The target was a RelE/StbE family mRNA interferase toxin from a type II toxin-antitoxin system of Candidatus Woykebacteria: MKIKEIAYTPTFKKAFQKLPKKIQLEAVNKEKIFRQDAFASELRTHKLKGKFKDYYSFSLAYSYRVVFRFLKQNQVLFVDCGDHSVYG

The starting design was a 94-residue minibinder: QLKKYKKKNNNDDGDDDYYYGNGWEDFKKVVVLASAIEEKLEKARKEGRKLTKEEYEESLKLLKEMAAIENKDDWMEKTLKELIKEVEELKGKQ

Structure prediction before any mutation:
Amino acid sequence: MKIKEIAYTPTFKKAFQKLPKKIQLEAVNKEKIFRQDAFASELRTHKLKGKFKDYYSFSLAYSYRVVFRFLKQNQVLFVDCGDHSVYG
Amino acid sequence: QLKKYKKKNNNDDGDDDYYYGNGWEDFKKVVVLASAIEEKLEKARKEGRKLTKEEYEESLKLLKEMAAIENKDDWMEKTLKELIKEVEELKGKQ
């Protein structure tokens, strides 16, 4: 699934600024892959459960992930990111 | 300032502000430029030396590219200022 537009929330931006710089750079690289195919195997994209049931996450590096949701078919909203422990 | 947009589905939930377009692209550009400068700084510090003339001139070019980004947010501005300071501290007398 190609992604044509990516938006982000103020929450995502603040969380991203706190990531280690190496993880920030990896996010730039992974976002290129994400635009070509949001479900590329490298990203390990999956739907979240429970109270986050309308959200997905994909892997950046190590235990860091981006949390996103679809606005429309090819449009996504990045809502948060961080260490896996942020989401349990 | 970054462009702010509301949710397009016209639900009036008022608090779903988010950013589209070149704001994210500019943010990514700052990350890439900063990383390139930091690599030069890290190399010089690890080797116990100041930047070479070439490293300094290249760092200035990348800083100018970063400074040319319009409508920087607070984080981008802070990143630029910190890198200018670090580059100048490692300039030395070449």
């Amino acid at each position: 699934m190609k992604i044509k537009e990516i938006a982000y929330t103020p929450t995502f931006k603040k969380a991203f600024q706190k990531l280690p710089k190496k993880i920030q750079l990896e996010a730039v690289n992974k976002e290129k892959i994400f635009r070509q195919d949001a479900f590329a195997s490298e990203l390990r994209t999956h739907k979240l459960k429970g109270k986050f049931k309308d959200y997905y996450s994909f892997s950046l590096a190590y235990s860091y992930r981006v949390v996103f949701r679809f606005l429309k078919q090819n449009q996504v909203l990045f809502v948060d990111c961080g260490d896996h422990s942020v989401y349990g | 300032q970054l462009k702010k947009y509301k949710k397009k589905n016209n639900n009036d939930d008022g608090d779903d502000d988010y950013y589209y377009g070149n704001g994210w692209e500019d943010f990514k550009k700052v990350v890439v430029l900063a990383s390139a400068i930091e690599e030069k700084l890290e190399k010089a510090r690890k080797e116990g030396r100041k930047l070479t003339k070439e490293e300094y001139e290249e760092s200035l070019k990348l800083l100018k590219e970063m400074a040319a980004i319009e409508n920087k947010d607070d984080w981008m501005e802070k990143t630029l200022k910190e890198l200018i300071k670090e580059v100048e501290e490692l300039k030395g007398k070449q």

The site combined a strand region of the target, around A7, Y8 and L77, with a helical face that included F12, F16, L25 and V28. The binder met the first with its second strand and the second mainly with its first helix. Every structure and binding outcome described here was predicted by computer, not measured. Each round altered the best design so far, called the parent.

## Round 1

We begin with binder substitutions L2->F, K7->R and V32->A. L2 had rested against target K13, K7 lay near the like-charged target R69, and V32 grazed target L25 and V28. Predicted affinity was lower. No reliable binding arrangement emerged, so the cause remained unclear.

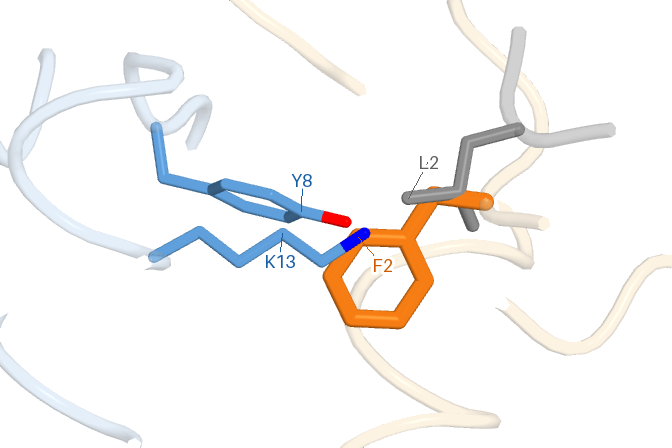
L2->F, overlaid on the parent's pose near target Y8 and K13, with the old side chain gray, the new one orange and target residues blue. These views use one predicted model apiece and draw its polar contacts as dashes; some don't hold up in repeat predictions, and the text doesn't count them.

## Round 2

D13->N and A36->S changed binder residues with no steady target contact. Predicted affinity was essentially unchanged, and the parent stayed. Neither new side chain engaged the target, although the binder moved and its L2 left target K13.

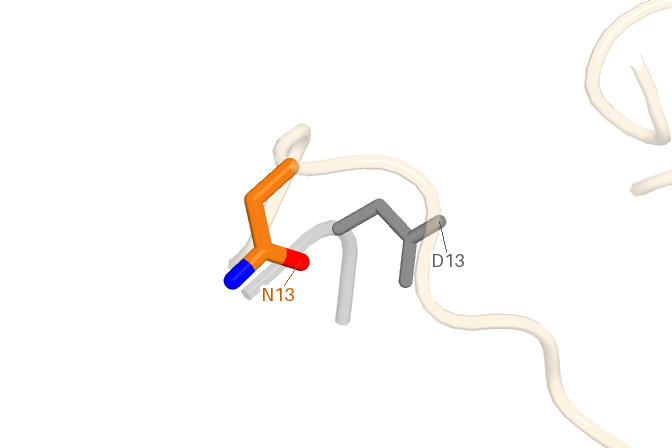
D13->N, with no target residue close enough to draw.

## Round 3

Next came Y19->V, F27->L and E38->K. Binder Y19 had made a backbone hydrogen bond to target Y8 and touched Y8 and P10. F27 lay against target F16 and Q17, and E38 formed a salt bridge with target K21.

Together they were expected to enhance affinity, and this became the parent. V19 kept the hydrogen bond, which needs no particular side chain, but lost target P10. L27 retained only target F16, and K38 gave up the salt bridge. These thinner contacts did not explain the gain.

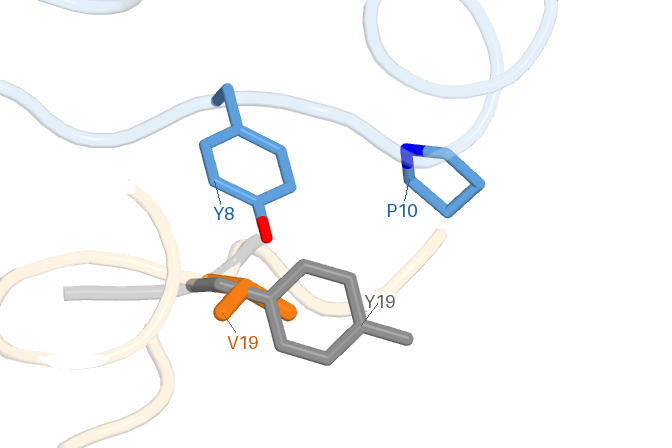
Y19->V beside target Y8 and P10.

## Round 4

V19->S, Y20->R and S35->P involved the binder's backbone link to target Y8, its contact with target A7 and a light touch on target L25, respectively. This variant was expected to be a much weaker binder, and it could not be placed reliably. Serine favors strands less than valine does, and proline disrupts helices, so either might have undermined the interface.

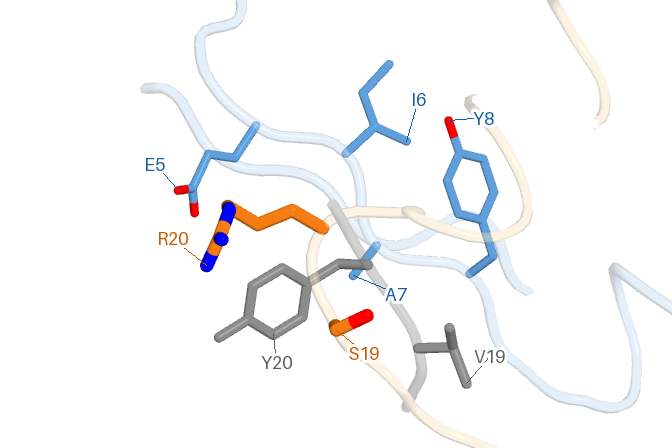
V19->S and Y20->R beside target E5, I6, A7 and Y8.

## Round 5

This round combined K7->R, V19->P and E25->K. Binder K7 had no steady partner, V19 bonded to target Y8, and E25 formed a salt bridge with target R35 while lying near target E31. Predicted affinity fell sharply, and the model found no convincing complex. Proline lacks the backbone NH used in strand pairing, and lysine could repel target R35, but neither effect was isolated.

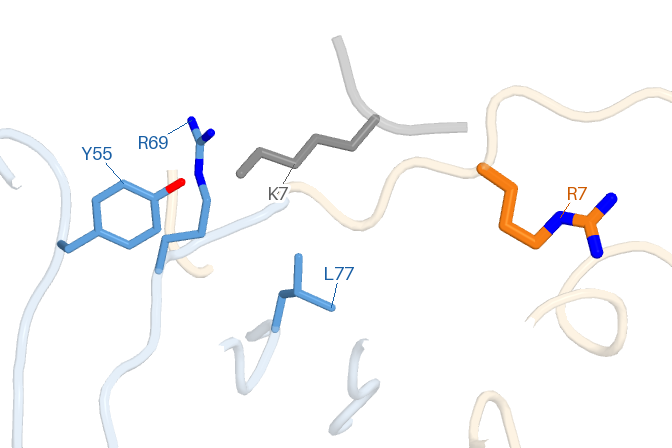
K7->R, overlaid on the parent's pose near target Y55, R69 and L77.

## Round 6

With Y5->D, Y20->F and V31->I, consider what the old residues did: Y5 made no steady contact, Y20 touched target A7, and V31 nestled among target F16, Q24, L25 and V28. The substitutions were expected to reduce affinity. The binding geometry became uncertain; perhaps even isoleucine's extra carbon crowded the space around binder position 31.

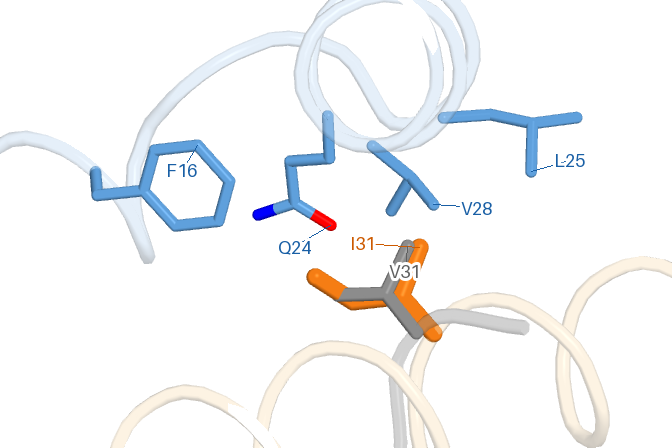
V31->I among target F16, Q24, L25 and V28.

## Round 7

K28->H and V31->W both fell in the binder's first helix. K28 had lain along target V28 and formed a salt bridge with target E31, near target R35, while V31 filled the neighboring hollow. Predicted affinity was far lower, with no dependable placement. Histidine is shorter than lysine and mostly neutral, and tryptophan was probably too bulky for a valine's space.

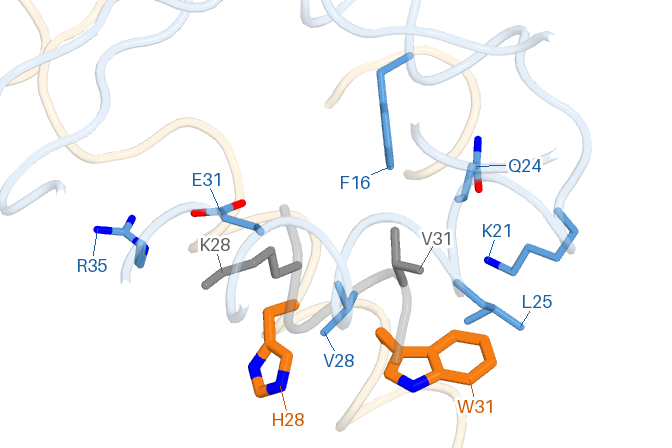
V31->W and K28->H near target F16, Q24, L25, V28, E31 and R35.

## Round 8

D13->N returned, now with L27->M. Binder D13 had no steady contact, and L27 touched only target F16. The pair was expected to enhance affinity greatly and was carried forward.

The binder repositioned, M27 reached target Y8, K13, F16 and Q17, and binder D73 gained a hydrogen bond to target Q17. N13 merely brushed target R69. Since D13->N had made no apparent difference alongside A36->S, methionine was the likelier contributor, its flexible, unbranched chain perhaps fitting where leucine could not.

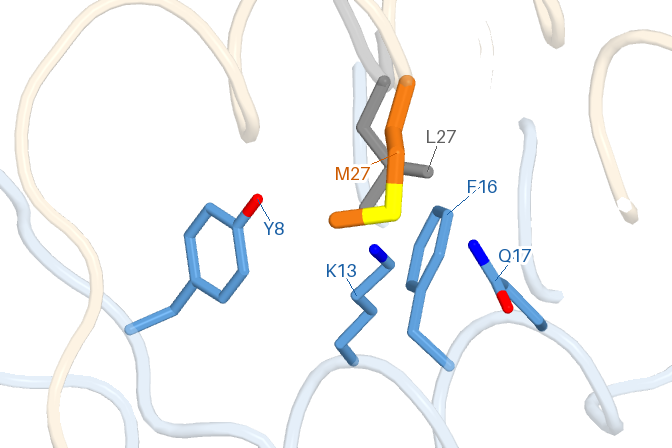
L27->M among target Y8, K13, F16 and Q17.

## Round 9

N13->R and V32->P replaced binder residues that only skimmed the target, N13 at R69 and V32 at L25 and V28. A much weaker binder was expected, and its position was unresolved. Proline may have distorted the main binding helix, while arginine could have brought a like charge toward target R69.

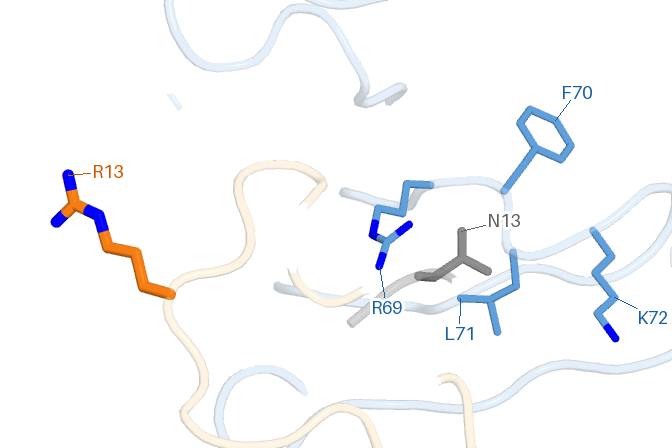
N13->R, overlaid on the parent's pose near target R69, F70, L71 and K72.

## Round 10

The substitutions were L2->F, W24->F and V31->L. Binder L2 now touched target F52, W24 sat among target Y8, F12, F16, E31 and F78, and V31 held its usual hollow. Predicted affinity dropped steeply, without a trustworthy complex. Phenylalanine may have underfilled the aromatic pocket, or leucine may have fitted the hollow poorly.

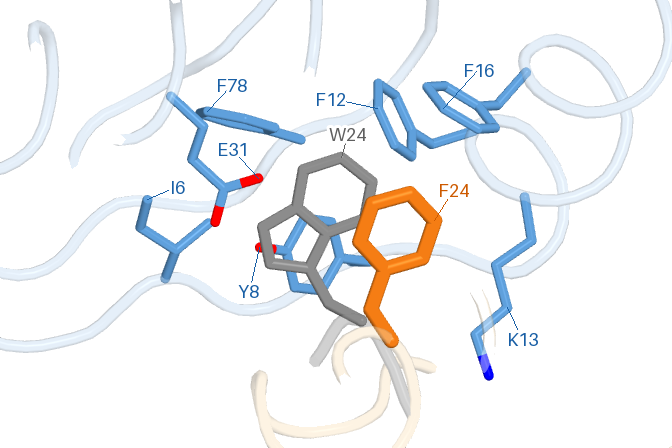
W24->F near target I6, Y8, F12, F16, E31 and F78.

## Round 11

Y5->V and D15->S altered the binder's loops, where Y5 touched target L77 and D15 formed a salt bridge with target R69. The variant was expected to bind about as well as the parent, which was retained. Both contacts disappeared, suggesting that they had contributed little.

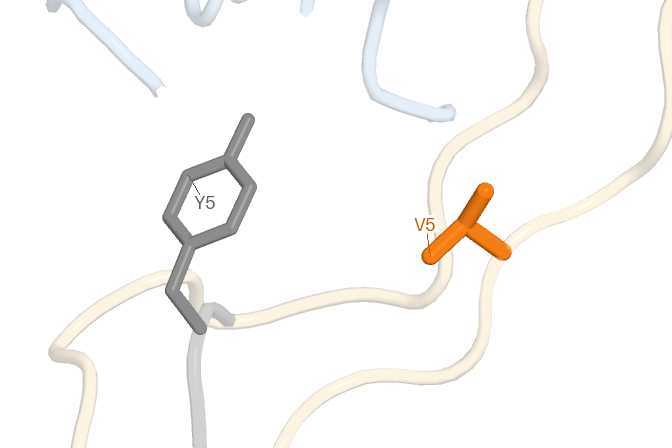
Y5->V, with the old binder overlaid on the new pose and no target residue near enough to draw.

## Round 12

V19->Y and Y20->V swapped neighbors on the binder's strand. V19 had touched and hydrogen-bonded to target Y8, whereas Y20 no longer had a steady contact. Predicted affinity was higher, making this the new parent.

Y19 kept the backbone bond and spread across target Y8, T9 and P10, while V20 lightly met target E5 and A7. The ring's broader coverage and valine's preference for strands may both have helped, although round 3 had improved while losing this same tyrosine.

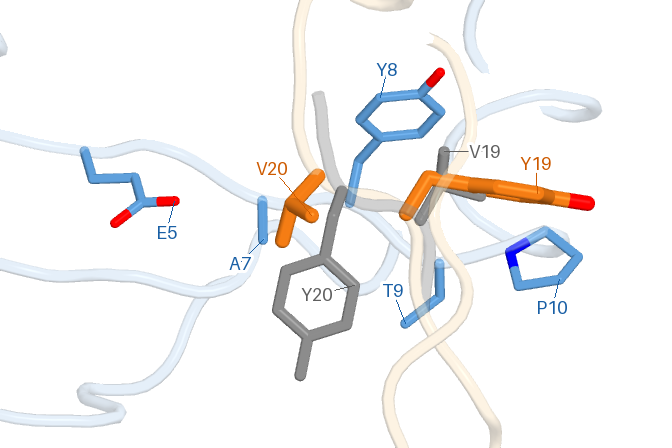
V19->Y and Y20->V along target E5, A7, Y8, T9 and P10.

## Round 13

Then came Y18->K, V20->Q and E25->K. Binder Y18 had covered target A7, T9, L71 and L77, V20 grazed target E5 and A7, and E25 paired with target R35. These substitutions were expected to reduce affinity severely.

In the displaced binder, K18 only brushed target Y8, and Q20 and K25 had no steady partners. Losing both a largely hydrophobic contact patch and a salt bridge plausibly explained the decline.

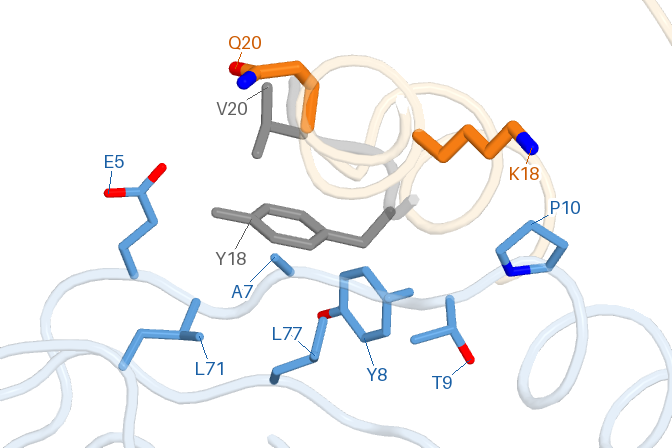
Y18->K and V20->Q near target E5, A7, Y8, T9, L71 and L77.

## Round 14

N10->T, Y19->L and V31->L changed a binder residue without steady contacts, the tyrosine over target Y8, T9 and P10, and the valine in the hollow. Predicted affinity was much lower.

The binder moved, L19 lost the backbone bond, L31 lost target L25, and T10 remained unengaged. Leucine may have suited the strand less well than tyrosine or valine, or nudged the helix out of place at position 31.

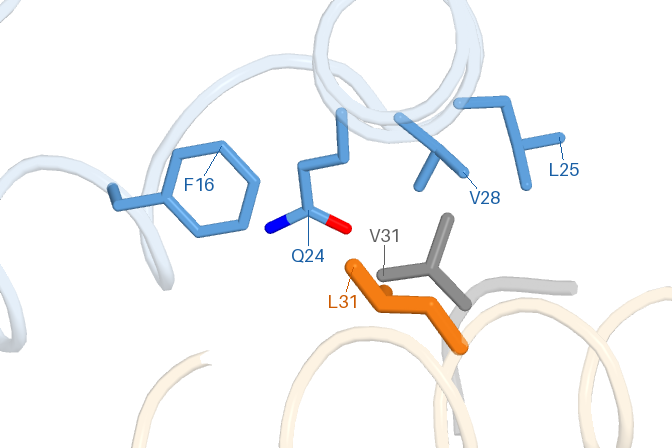
V31->L beside target F16, Q24, L25 and V28.

## Round 15

Y18->S and K28->R addressed the binder's tyrosine over target A7, T9, L71 and L77 and its lysine paired with target E31. The result was expected to be a far weaker binder.

R28 preserved the salt bridge, but S18 made no steady contact. As the binder shifted, its Y19 lost the backbone bond to target Y8 and its W24 left target F78. This suggested that Y18 had helped hold the strand in place.

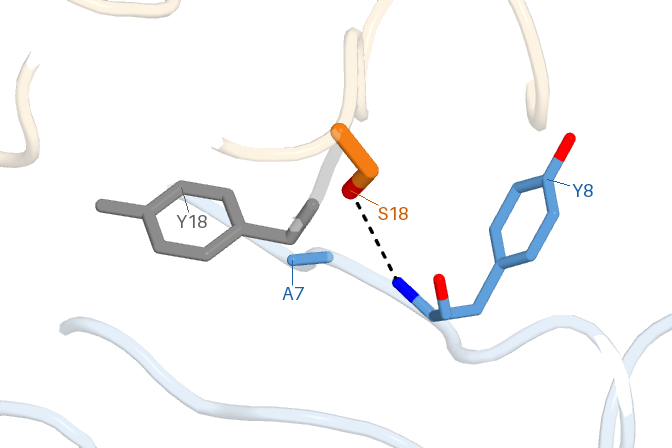
Y18->S near target A7 and Y8, with the old binder overlaid on the new pose.

## Round 16

M27->E and W75->F replaced the binder's methionine among target Y8, K13, F16 and Q17 and its tryptophan against target Q17. A large reduction in affinity was predicted.

E27 kept only a hydrogen bond to target Q17, while F75 touched target Q17 and Q24. The binder shifted, and its W24 again lost target F78. A charged carboxylate was probably a poor replacement for methionine beside aromatic rings.

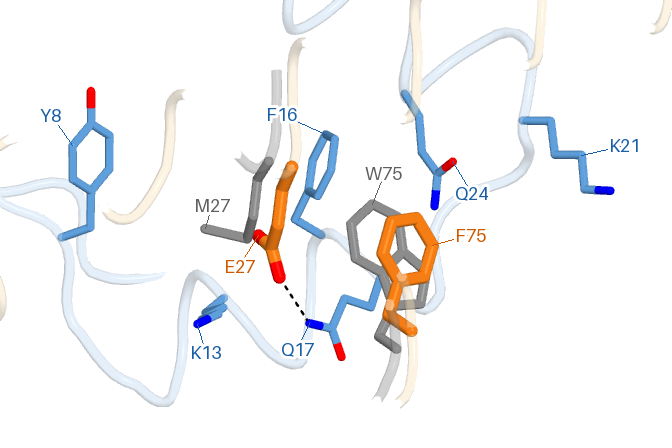
M27->E and W75->F near target Y8, K13, F16, Q17, K21 and Q24.

## The final design and its interface

The best design came from round 12: QLKKYKKKNNNDNGDDDYYVGNGWEDMKKVVVLASAIKEKLEKARKEGRKLTKEEYEESLKLLKEMAAIENKDDWMEKTLKELIKEVEELKGKQ

It differed from the start by D13->N, Y20->V, F27->M and E38->K. Its interface was modelled with confidence, and its predicted affinity was far higher.

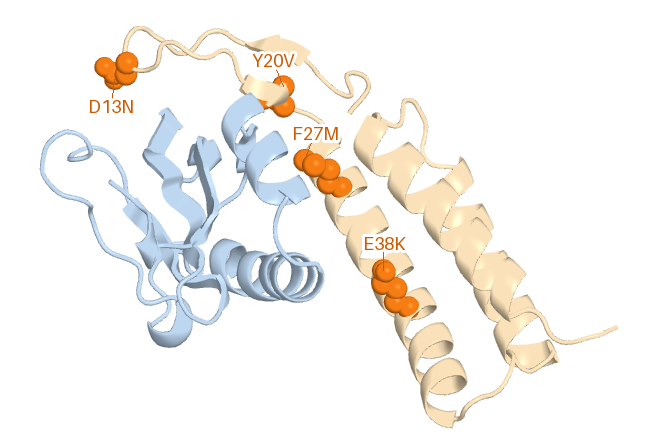
The final complex, with the target pale blue, the binder pale orange and side chains that differ from the start as orange spheres.

So what did this target want? Most positions changed in groups, so individual preferences remained inferences. On the binder's strand, the predictions favored Y18 over target A7, T9, L71 and L77, and a residue at 19 that preserved the backbone bond to target Y8, with tyrosine followed by valine at 20 in the best design.

On the binder's helix, they favored a large aromatic W24 among target Y8, F12, F16 and F78, a flexible, nonpolar M27 beside target F16, and a compact V31 against target L25 and V28. Around that core, binder E25 and K28 complemented target R35 and E31, while binder D73 and W75 engaged target Q17, with D73 also pairing with target K13.

The predictions disfavored variants with proline in the binding strand or helix, polar replacements at binder positions 18 or 27, lysine at 25, or anything larger than valine at 31.